# Editing a nanobody against an Asp23/Gls24 family protein

The starting design is a nanobody (VHH) of 116 residues, modelled against an Asp23/Gls24 family envelope stress response protein from the Terrabacteria group. All structures here are computed, and every effect on binding comes from a calculated assessment of the interface, not from an experiment.

Target sequence: MAEYIVVEKNNELGRIAVNKSVITSIVELSIQEVENAIVIPSTRLKKTTTAKVEKGELSVYIEMNLKFGANVNATCELVQNKVYENLQFMTGLKPKEIMITVVNFEN

Starting nanobody: QVQLVESGGGLVQPRGSLRLSCAASGFTVNDAVMSWYRQAPGKEREMVSTISAGEDKTNYSDSVKGRFTISRDNAKNTVYLHMNSLKPEDTAVYYCNAIYGTPYPWGQGTQVTVSS

Predicted starting complex, target first:
Amino acid sequence: MAEYIVVEKNNELGRIAVNKSVITSIVELSIQEVENAIVIPSTRLKKTTTAKVEKGELSVYIEMNLKFGANVNATCELVQNKVYENLQFMTGLKPKEIMITVVNFEN
Amino acid sequence: QVQLVESGGGLVQPRGSLRLSCAASGFTVNDAVMSWYRQAPGKEREMVSTISAGEDKTNYSDSVKGRFTISRDNAKNTVYLHMNSLKPEDTAVYYCNAIYGTPYPWGQGTQVTVSS
């Protein structure tokens, strides 16, 4: 997959872009770092991580599962924070919005 | 705009049965993970059962497995909890919840009381 997200415009040197596959990898890593959060792997037929830039603002959309019995709000907030931290640290991206959809619960 | 309304609770004898209903408006139940929770007096709210978005993959707590069944009626935009072989330990306020994008507030719940 060779799609890119352009994040910085009007830079003196040009544009800064991040490959969408890098965003997916960072999201999956971040989910793995949070207890009770479970990665749903992306396939070529179904993307579980989507990134969009509208009016210069990055939004990241994430589908994941949770362990049965997990505190939904607390776990999702931890994942949001971890994704934000890792995106900023690894790529310099500062998402405006990180939306999480819980698809299922697993044992 | 989003609303979940629980109903169907009541007083029942041990080994009795009840069906709880969760009527949803403002979203389609098939697009969300639907869950039942319960809170007994003096205890924290606990997850009882879930049904997946789009597919009928269900999960149950160990305490209700084999006795309770969660189901979804897409035509009525309603989720059910069929409770059989009820025990006094099942006495609680039962709440329906949905995960569809943003977190939804809890409803008022419906009281289930199993007499000893």

Residues are numbered sequentially along each chain, so nanobody positions do not follow a standard antibody scheme.

The nanobody begins by sitting against the target's C-terminal end and a nearby loop. Its framework residue M47 lies against target F68, G69 and F105, and framework S61 also meets F68. In CDR2, T50 touches both phenylalanines, while N59 rests on F68 and hydrogen bonds to target N107 and the backbone of F105. V33 in CDR1 leans on target F105, and I99 in CDR3 contacts target V72, V102 and F105.

Each variant is made from, and compared with, the parent sequence, meaning the best design up to that point. All edits are in the nanobody.

## CDR2 and the target's C-terminal residues

S52L, in CDR2, is expected to reduce affinity. The original serine only grazes target N104, and with leucine the model finds no reliable placement for the nanobody, so there are no new contacts to inspect. One possible reason is that a branched hydrocarbon takes up room beside a polar amide while offering it no hydrogen bond. The parent sequence keeps S52.

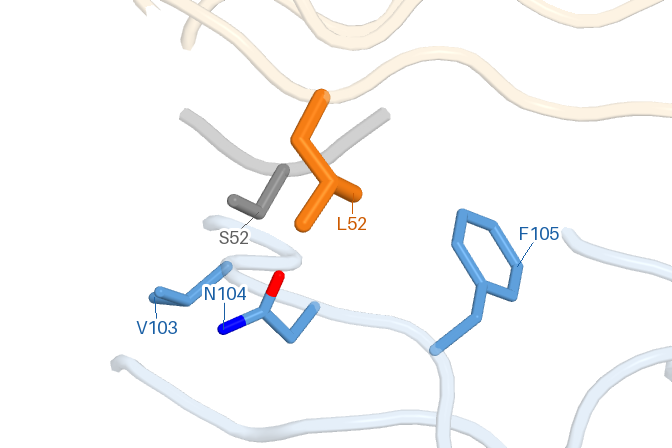
S52L near target V103, N104 and F105, with the old side chain in gray, the new one in orange and the target's residues in blue. Here and below, any dashes link polar atoms that lie close in one sampled model; some don't hold up in repeat predictions, and the text doesn't count them.

S52H, at the same position, leaves predicted affinity about where it was. Histidine reaches farther than serine, lying against target N104 and hydrogen bonding both to it and to the backbone of F105. Elsewhere, nanobody V33 picks up contact with N104, and nanobody G101 forms a backbone hydrogen bond with target V102.

The position can evidently hold a larger residue, perhaps provided it is polar. Yet the added contacts bring no net gain, possibly because polar groups must give up bonds to water to form them. The edit is not carried forward.

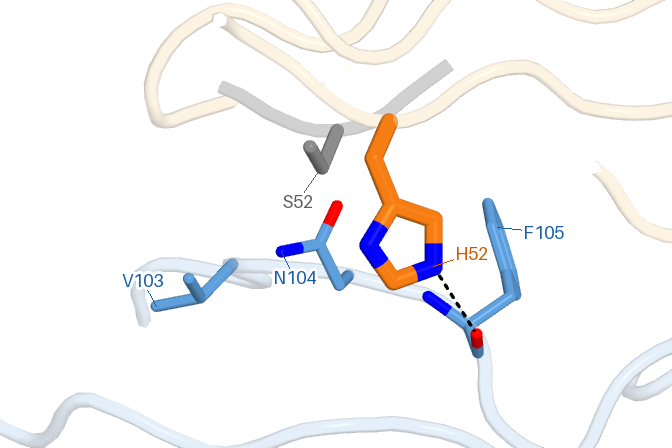
S52H beside target V103, N104 and F105.

With N59K, farther along CDR2, the nanobody is predicted to bind worse. Asparagine sits on target F68 and hydrogen bonds to N107 and the backbone of F105, whereas the lysine variant has no dependable pose. A short amide can both donate and accept hydrogen bonds. Lysine is longer, charged and only a donor, so it probably cannot reproduce that arrangement. N59 stays.

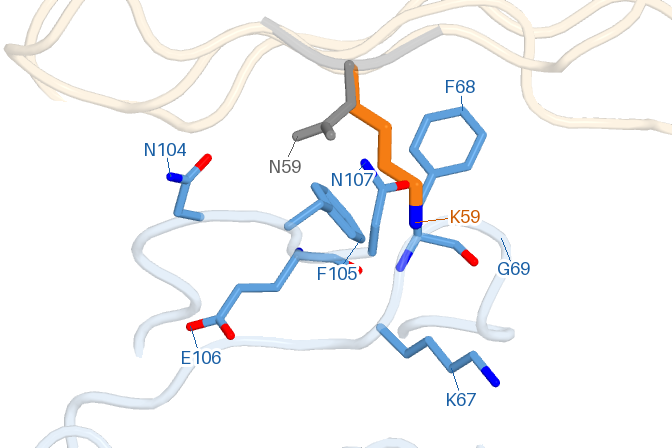
N59K, with the variant laid onto the earlier design's pose, among target K67, F68, G69 and N104 through N107.

## CDR1 and its neighbors along the target's C-terminal strand

V33L, in CDR1, is expected to enhance affinity. Valine touches target F105, and leucine keeps that contact while extending to N104. Its extra carbon plausibly lets it cover more of the target's surface without giving up a nonpolar partner for the aromatic ring. This variant becomes the parent sequence.

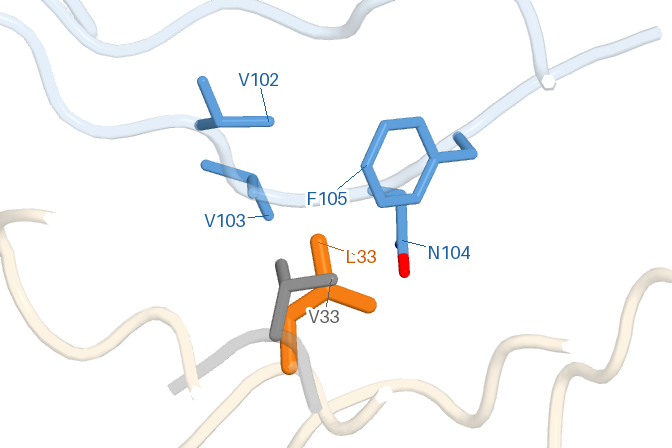
V33L alongside target V102, V103, N104 and F105.

The CDR3 edit I99V makes the nanobody less likely to bind, by the model. In this parent sequence, isoleucine rests against V72 on a target helix. Valine, one carbon smaller, loses that contact and only brushes target V102. In this pose the shorter side chain seems unable to span the gap to the helix, and I99 is retained.

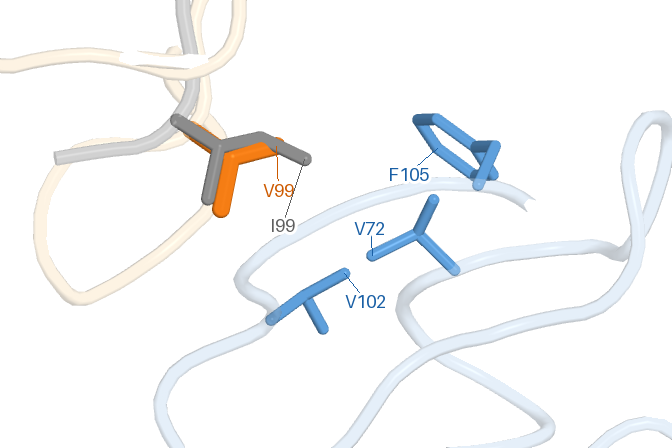
I99V near target V72, V102 and F105.

L33T/S35R changes two CDR1 residues together, and predicted affinity decreases sharply. Before the edits, L33 covers target N104 and F105, and S35 lies just at the edge of F105. Afterward, the model cannot settle on a binding pose. Threonine may give up useful nonpolar surface, or arginine may force a long, charged group into a tight spot beside the phenylalanine. Neither edit is tested alone, so the loss cannot be assigned to one of them, and both are discarded.

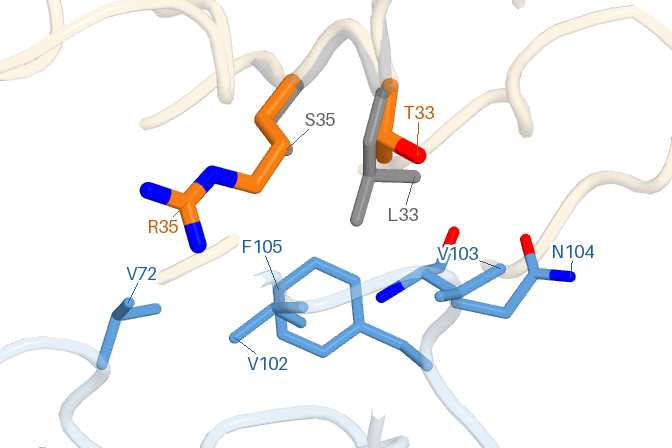
L33T/S35R, with the variant laid onto the earlier design's pose, near target V72 and V102 through F105.

L33S/A53R pairs a CDR1 edit with one in CDR2, and the result is expected to be a stronger binder. The pose shifts. Where leucine lay on target N104 and F105, serine nestles against V102, V103 and F105 and makes a backbone hydrogen bond with V102. A53 had no lasting contact, but arginine forms a salt bridge with target E63, lies along V103 and bonds to it backbone to backbone. It also comes near target K46, whose like charge may offset some of the benefit.

The shift affects other nanobody residues too. S52 now rests on target N104, while I99 gains contact with target I100 and a backbone hydrogen bond with V102. A reasonable reading is that the small serine lets the main chains approach, as they do in strand pairing, while arginine adds a charged anchor. The edits' separate contributions are unknown, and both enter the parent sequence.

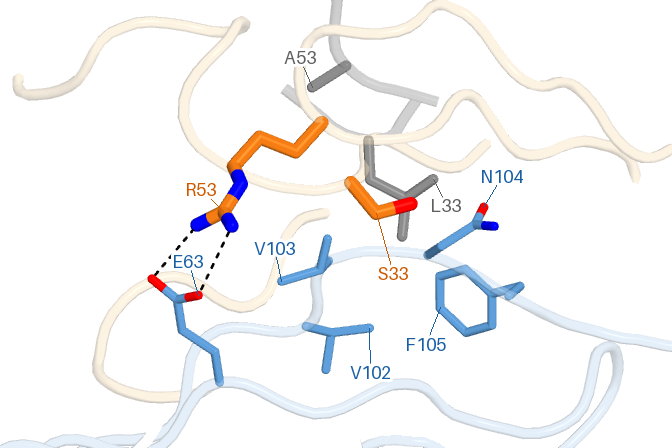
L33S/A53R with target E63, V102, V103, N104 and F105.

## CDR3 between the target's strand and helix

When I99V is made in this new parent sequence, predicted affinity increases. Isoleucine here contacts target V72, I100 and V102. Valine keeps I100, V102 and the backbone hydrogen bond with V102, and trades V72 for C76 on the same helix.

This same edit was unfavorable before the pose shifted. With the nanobody's backbone now held against the target strand, the smaller side chain may fit the remaining space better. The result of an edit depends on its background, so a rejected one can be worth repeating after a change of pose. V99 is carried forward.

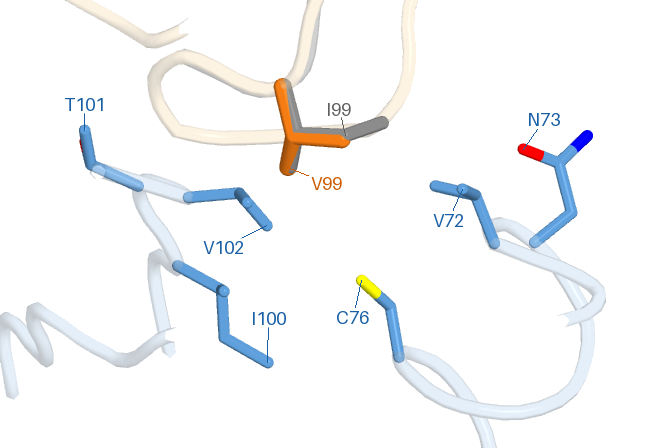
I99V among target V72, N73, C76, I100, T101 and V102.

Y104F, also in CDR3, is predicted to bind better than the parent sequence. The edit removes a hydroxyl group and keeps the aromatic ring. Neither residue makes a persistent contact with the target, so the contacts do not explain the gain. F104 joins the parent sequence.

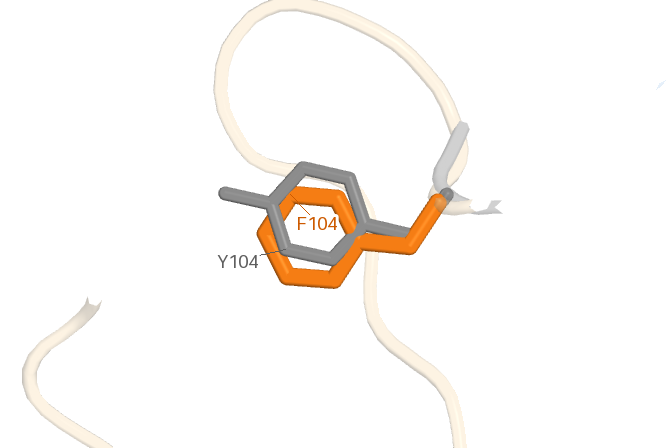
Y104F, with no target residue close enough to be drawn.

Y100S is expected to give a much weaker binder. The CDR3 tyrosine lies against target T101, and serine has no stable contact in its place. The effect spreads to CDR1, where S33 loses its hold on target V102 and V103, including the backbone hydrogen bond. Nanobody V99 gains contact with target F105, but that does not compensate. The large ring probably helps keep both loops seated along the strand, and the parent sequence retains it.

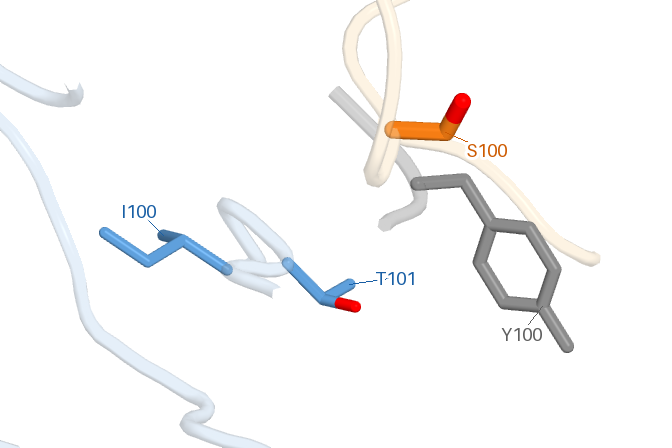
Y100S next to target I100 and T101.

## CDR1 and CDR2 around target N104 and F105

For S52P in CDR2, predicted affinity decreases. Serine and proline both sit against target N104, so the contacts offer no clear cause. Proline removes the hydroxyl and the backbone NH and restricts the loop's shape, any of which could matter. Taken with the leucine and histidine variants, this suggests a preference for a polar residue here, although those were tested in the earlier pose. S52 remains.

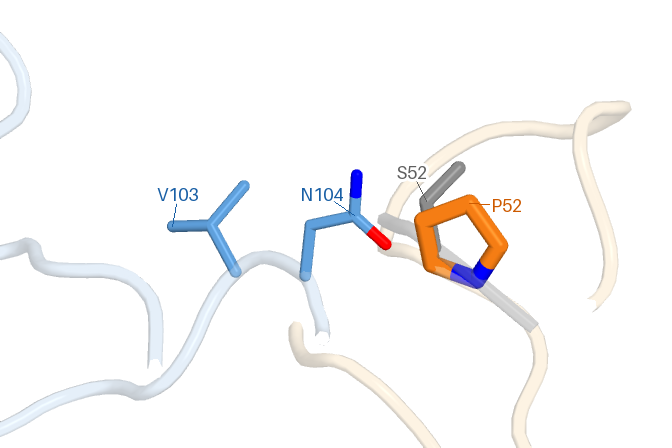
S52P beside target V103 and N104.

S33F, in CDR1, is expected to reduce affinity greatly. Serine fits against target V102, V103 and F105 with its backbone bonded to V102, but with phenylalanine no convincing complex emerges. Leucine was favorable here in the earlier pose, so the position does not simply reject nonpolar residues. More likely, the closer approach to the strand leaves too little room for a rigid aromatic ring. The edit is dropped.

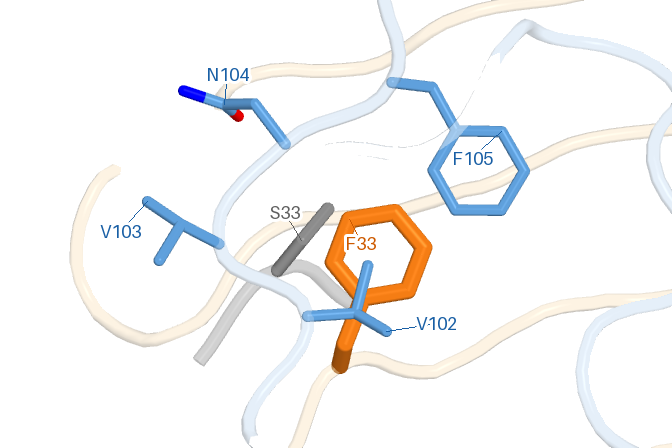
S33F against target V102, V103, N104 and F105.

By the model, T50K makes binding far less likely. This CDR2 threonine is tucked against target F68 and F105, and the lysine variant yields no trustworthy pose. Lysine can interact well with aromatic rings when it has room, but here it probably crowds the patch and buries a charge that would be better off in water. The parent sequence keeps T50.

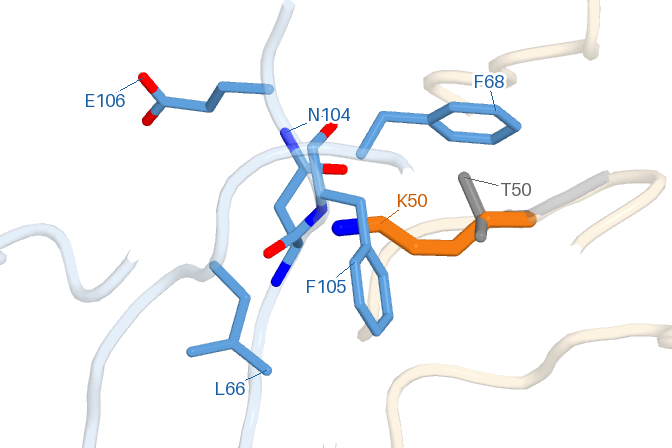
T50K, with the variant laid onto the earlier design's pose, near target L66, F68, N104, F105 and E106.

## The middle of the CDR3 loop

G101L has no appreciable effect on predicted affinity. Glycine's contribution is a backbone hydrogen bond with target I100. Leucine preserves it, adds contact with target Y61 and M99, and hydrogen bonds through its backbone to target T101. Nanobody T102 also gains a backbone bond with I100, but nanobody Y100 loses its contact with T101. The gains and the loss may roughly cancel, and the parent sequence is unchanged.

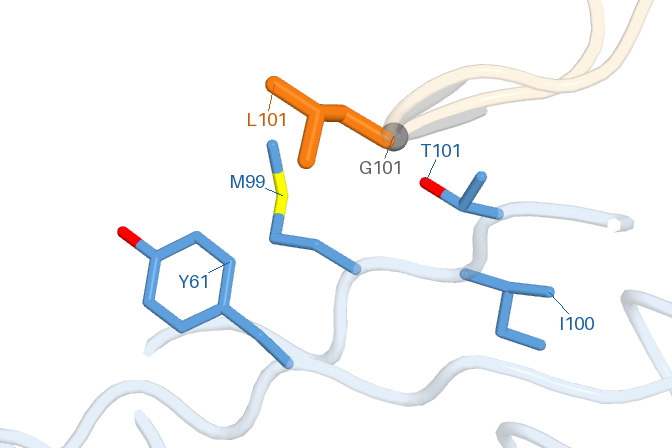
G101L with target Y61, M99, I100 and T101.

With P103R, the nanobody is predicted to bind much worse. Proline sits against N73 and C76 on the target helix, whereas arginine finds no steady partner. The neighboring nanobody residues rearrange, with T102 meeting target M99 and F104 meeting V72 and N73. Meanwhile, S33 in CDR1 loses its backbone bond with target V102 and its contacts with V103 and F105. The compact, rigid proline seems both to fit the helix and to hold a loop shape that supports the wider interface. P103 is kept.

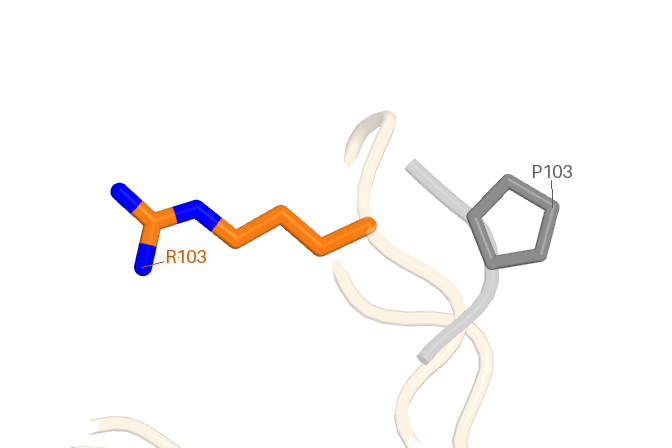
P103R, with the old binder laid onto the new pose and no target residue close enough to be drawn.

G101P is expected to reduce affinity substantially. Proline retains a backbone hydrogen bond with target I100 and adds contact with M99, so the contacts alone do not account for the drop. Since leucine is tolerated here, bulk is an unlikely cause. Proline's restricted backbone angles or missing NH may instead suit this stretch poorly as it runs along the target strand. G101 stays.

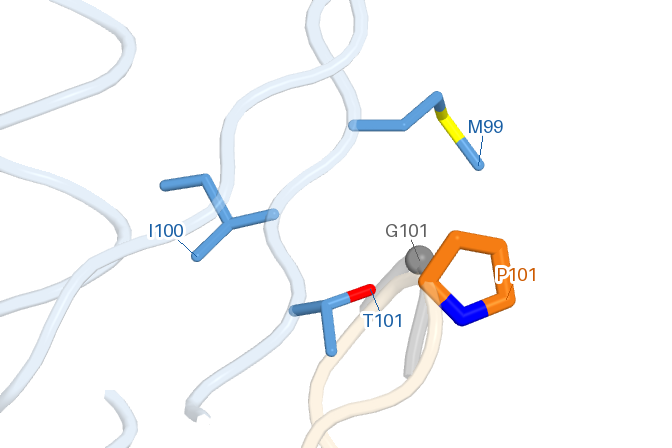
G101P near target M99, I100 and T101.

## The complete interface

The best design overall is the parent sequence established by Y104F, which differs from the start by V33S/A53R/I99V/Y104F. It is predicted to bind far better than the starting nanobody, and its interface is modelled with confidence.

Final nanobody: QVQLVESGGGLVQPRGSLRLSCAASGFTVNDASMSWYRQAPGKEREMVSTISRGEDKTNYSDSVKGRFTISRDNAKNTVYLHMNSLKPEDTAVYYCNAVYGTPFPWGQGTQVTVSS

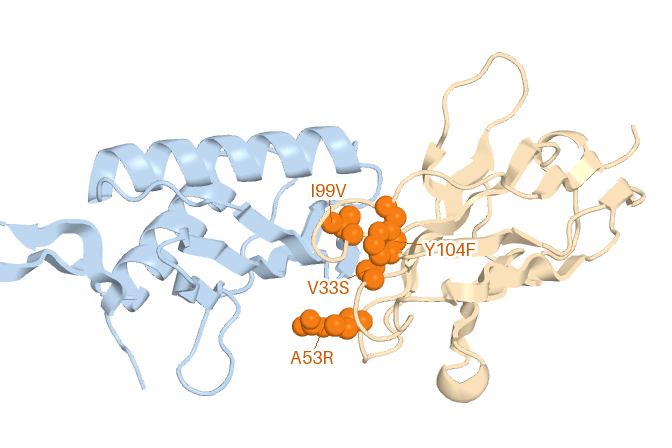
The whole final complex, with the target in pale blue, the nanobody in pale orange and the side chains that differ from the start as orange spheres.

The predictions favor a binder that covers the target's F68 and F105 with uncharged side chains. Nanobody M47, T50, N59 and S61 do this from start to finish, with the amide of N59 also bonding to the target's C-terminal end. Lysine at position 50 or 59 is best avoided.

Along the target strand from I100 to V103, the predictions favor close backbone pairing through nanobody positions 33, 53, 99 and 101. The preferred combination has a small serine at 33 together with an arginine at 53 that reaches target E63. A polar residue suits position 52 beside target N104, and the large ring of Y100 suits target T101. Glycine and leucine fare alike at position 101.

Toward the target helix, the model prefers compact nonpolar residues in this pose, with V99 and P103 meeting C76. It also prefers phenylalanine to tyrosine at nanobody position 104, for reasons the contacts do not reveal. It disfavors phenylalanine at 33, leucine or proline at 52, serine at 100, proline at 101, arginine at 103 and the pair of threonine at 33 with arginine at 35.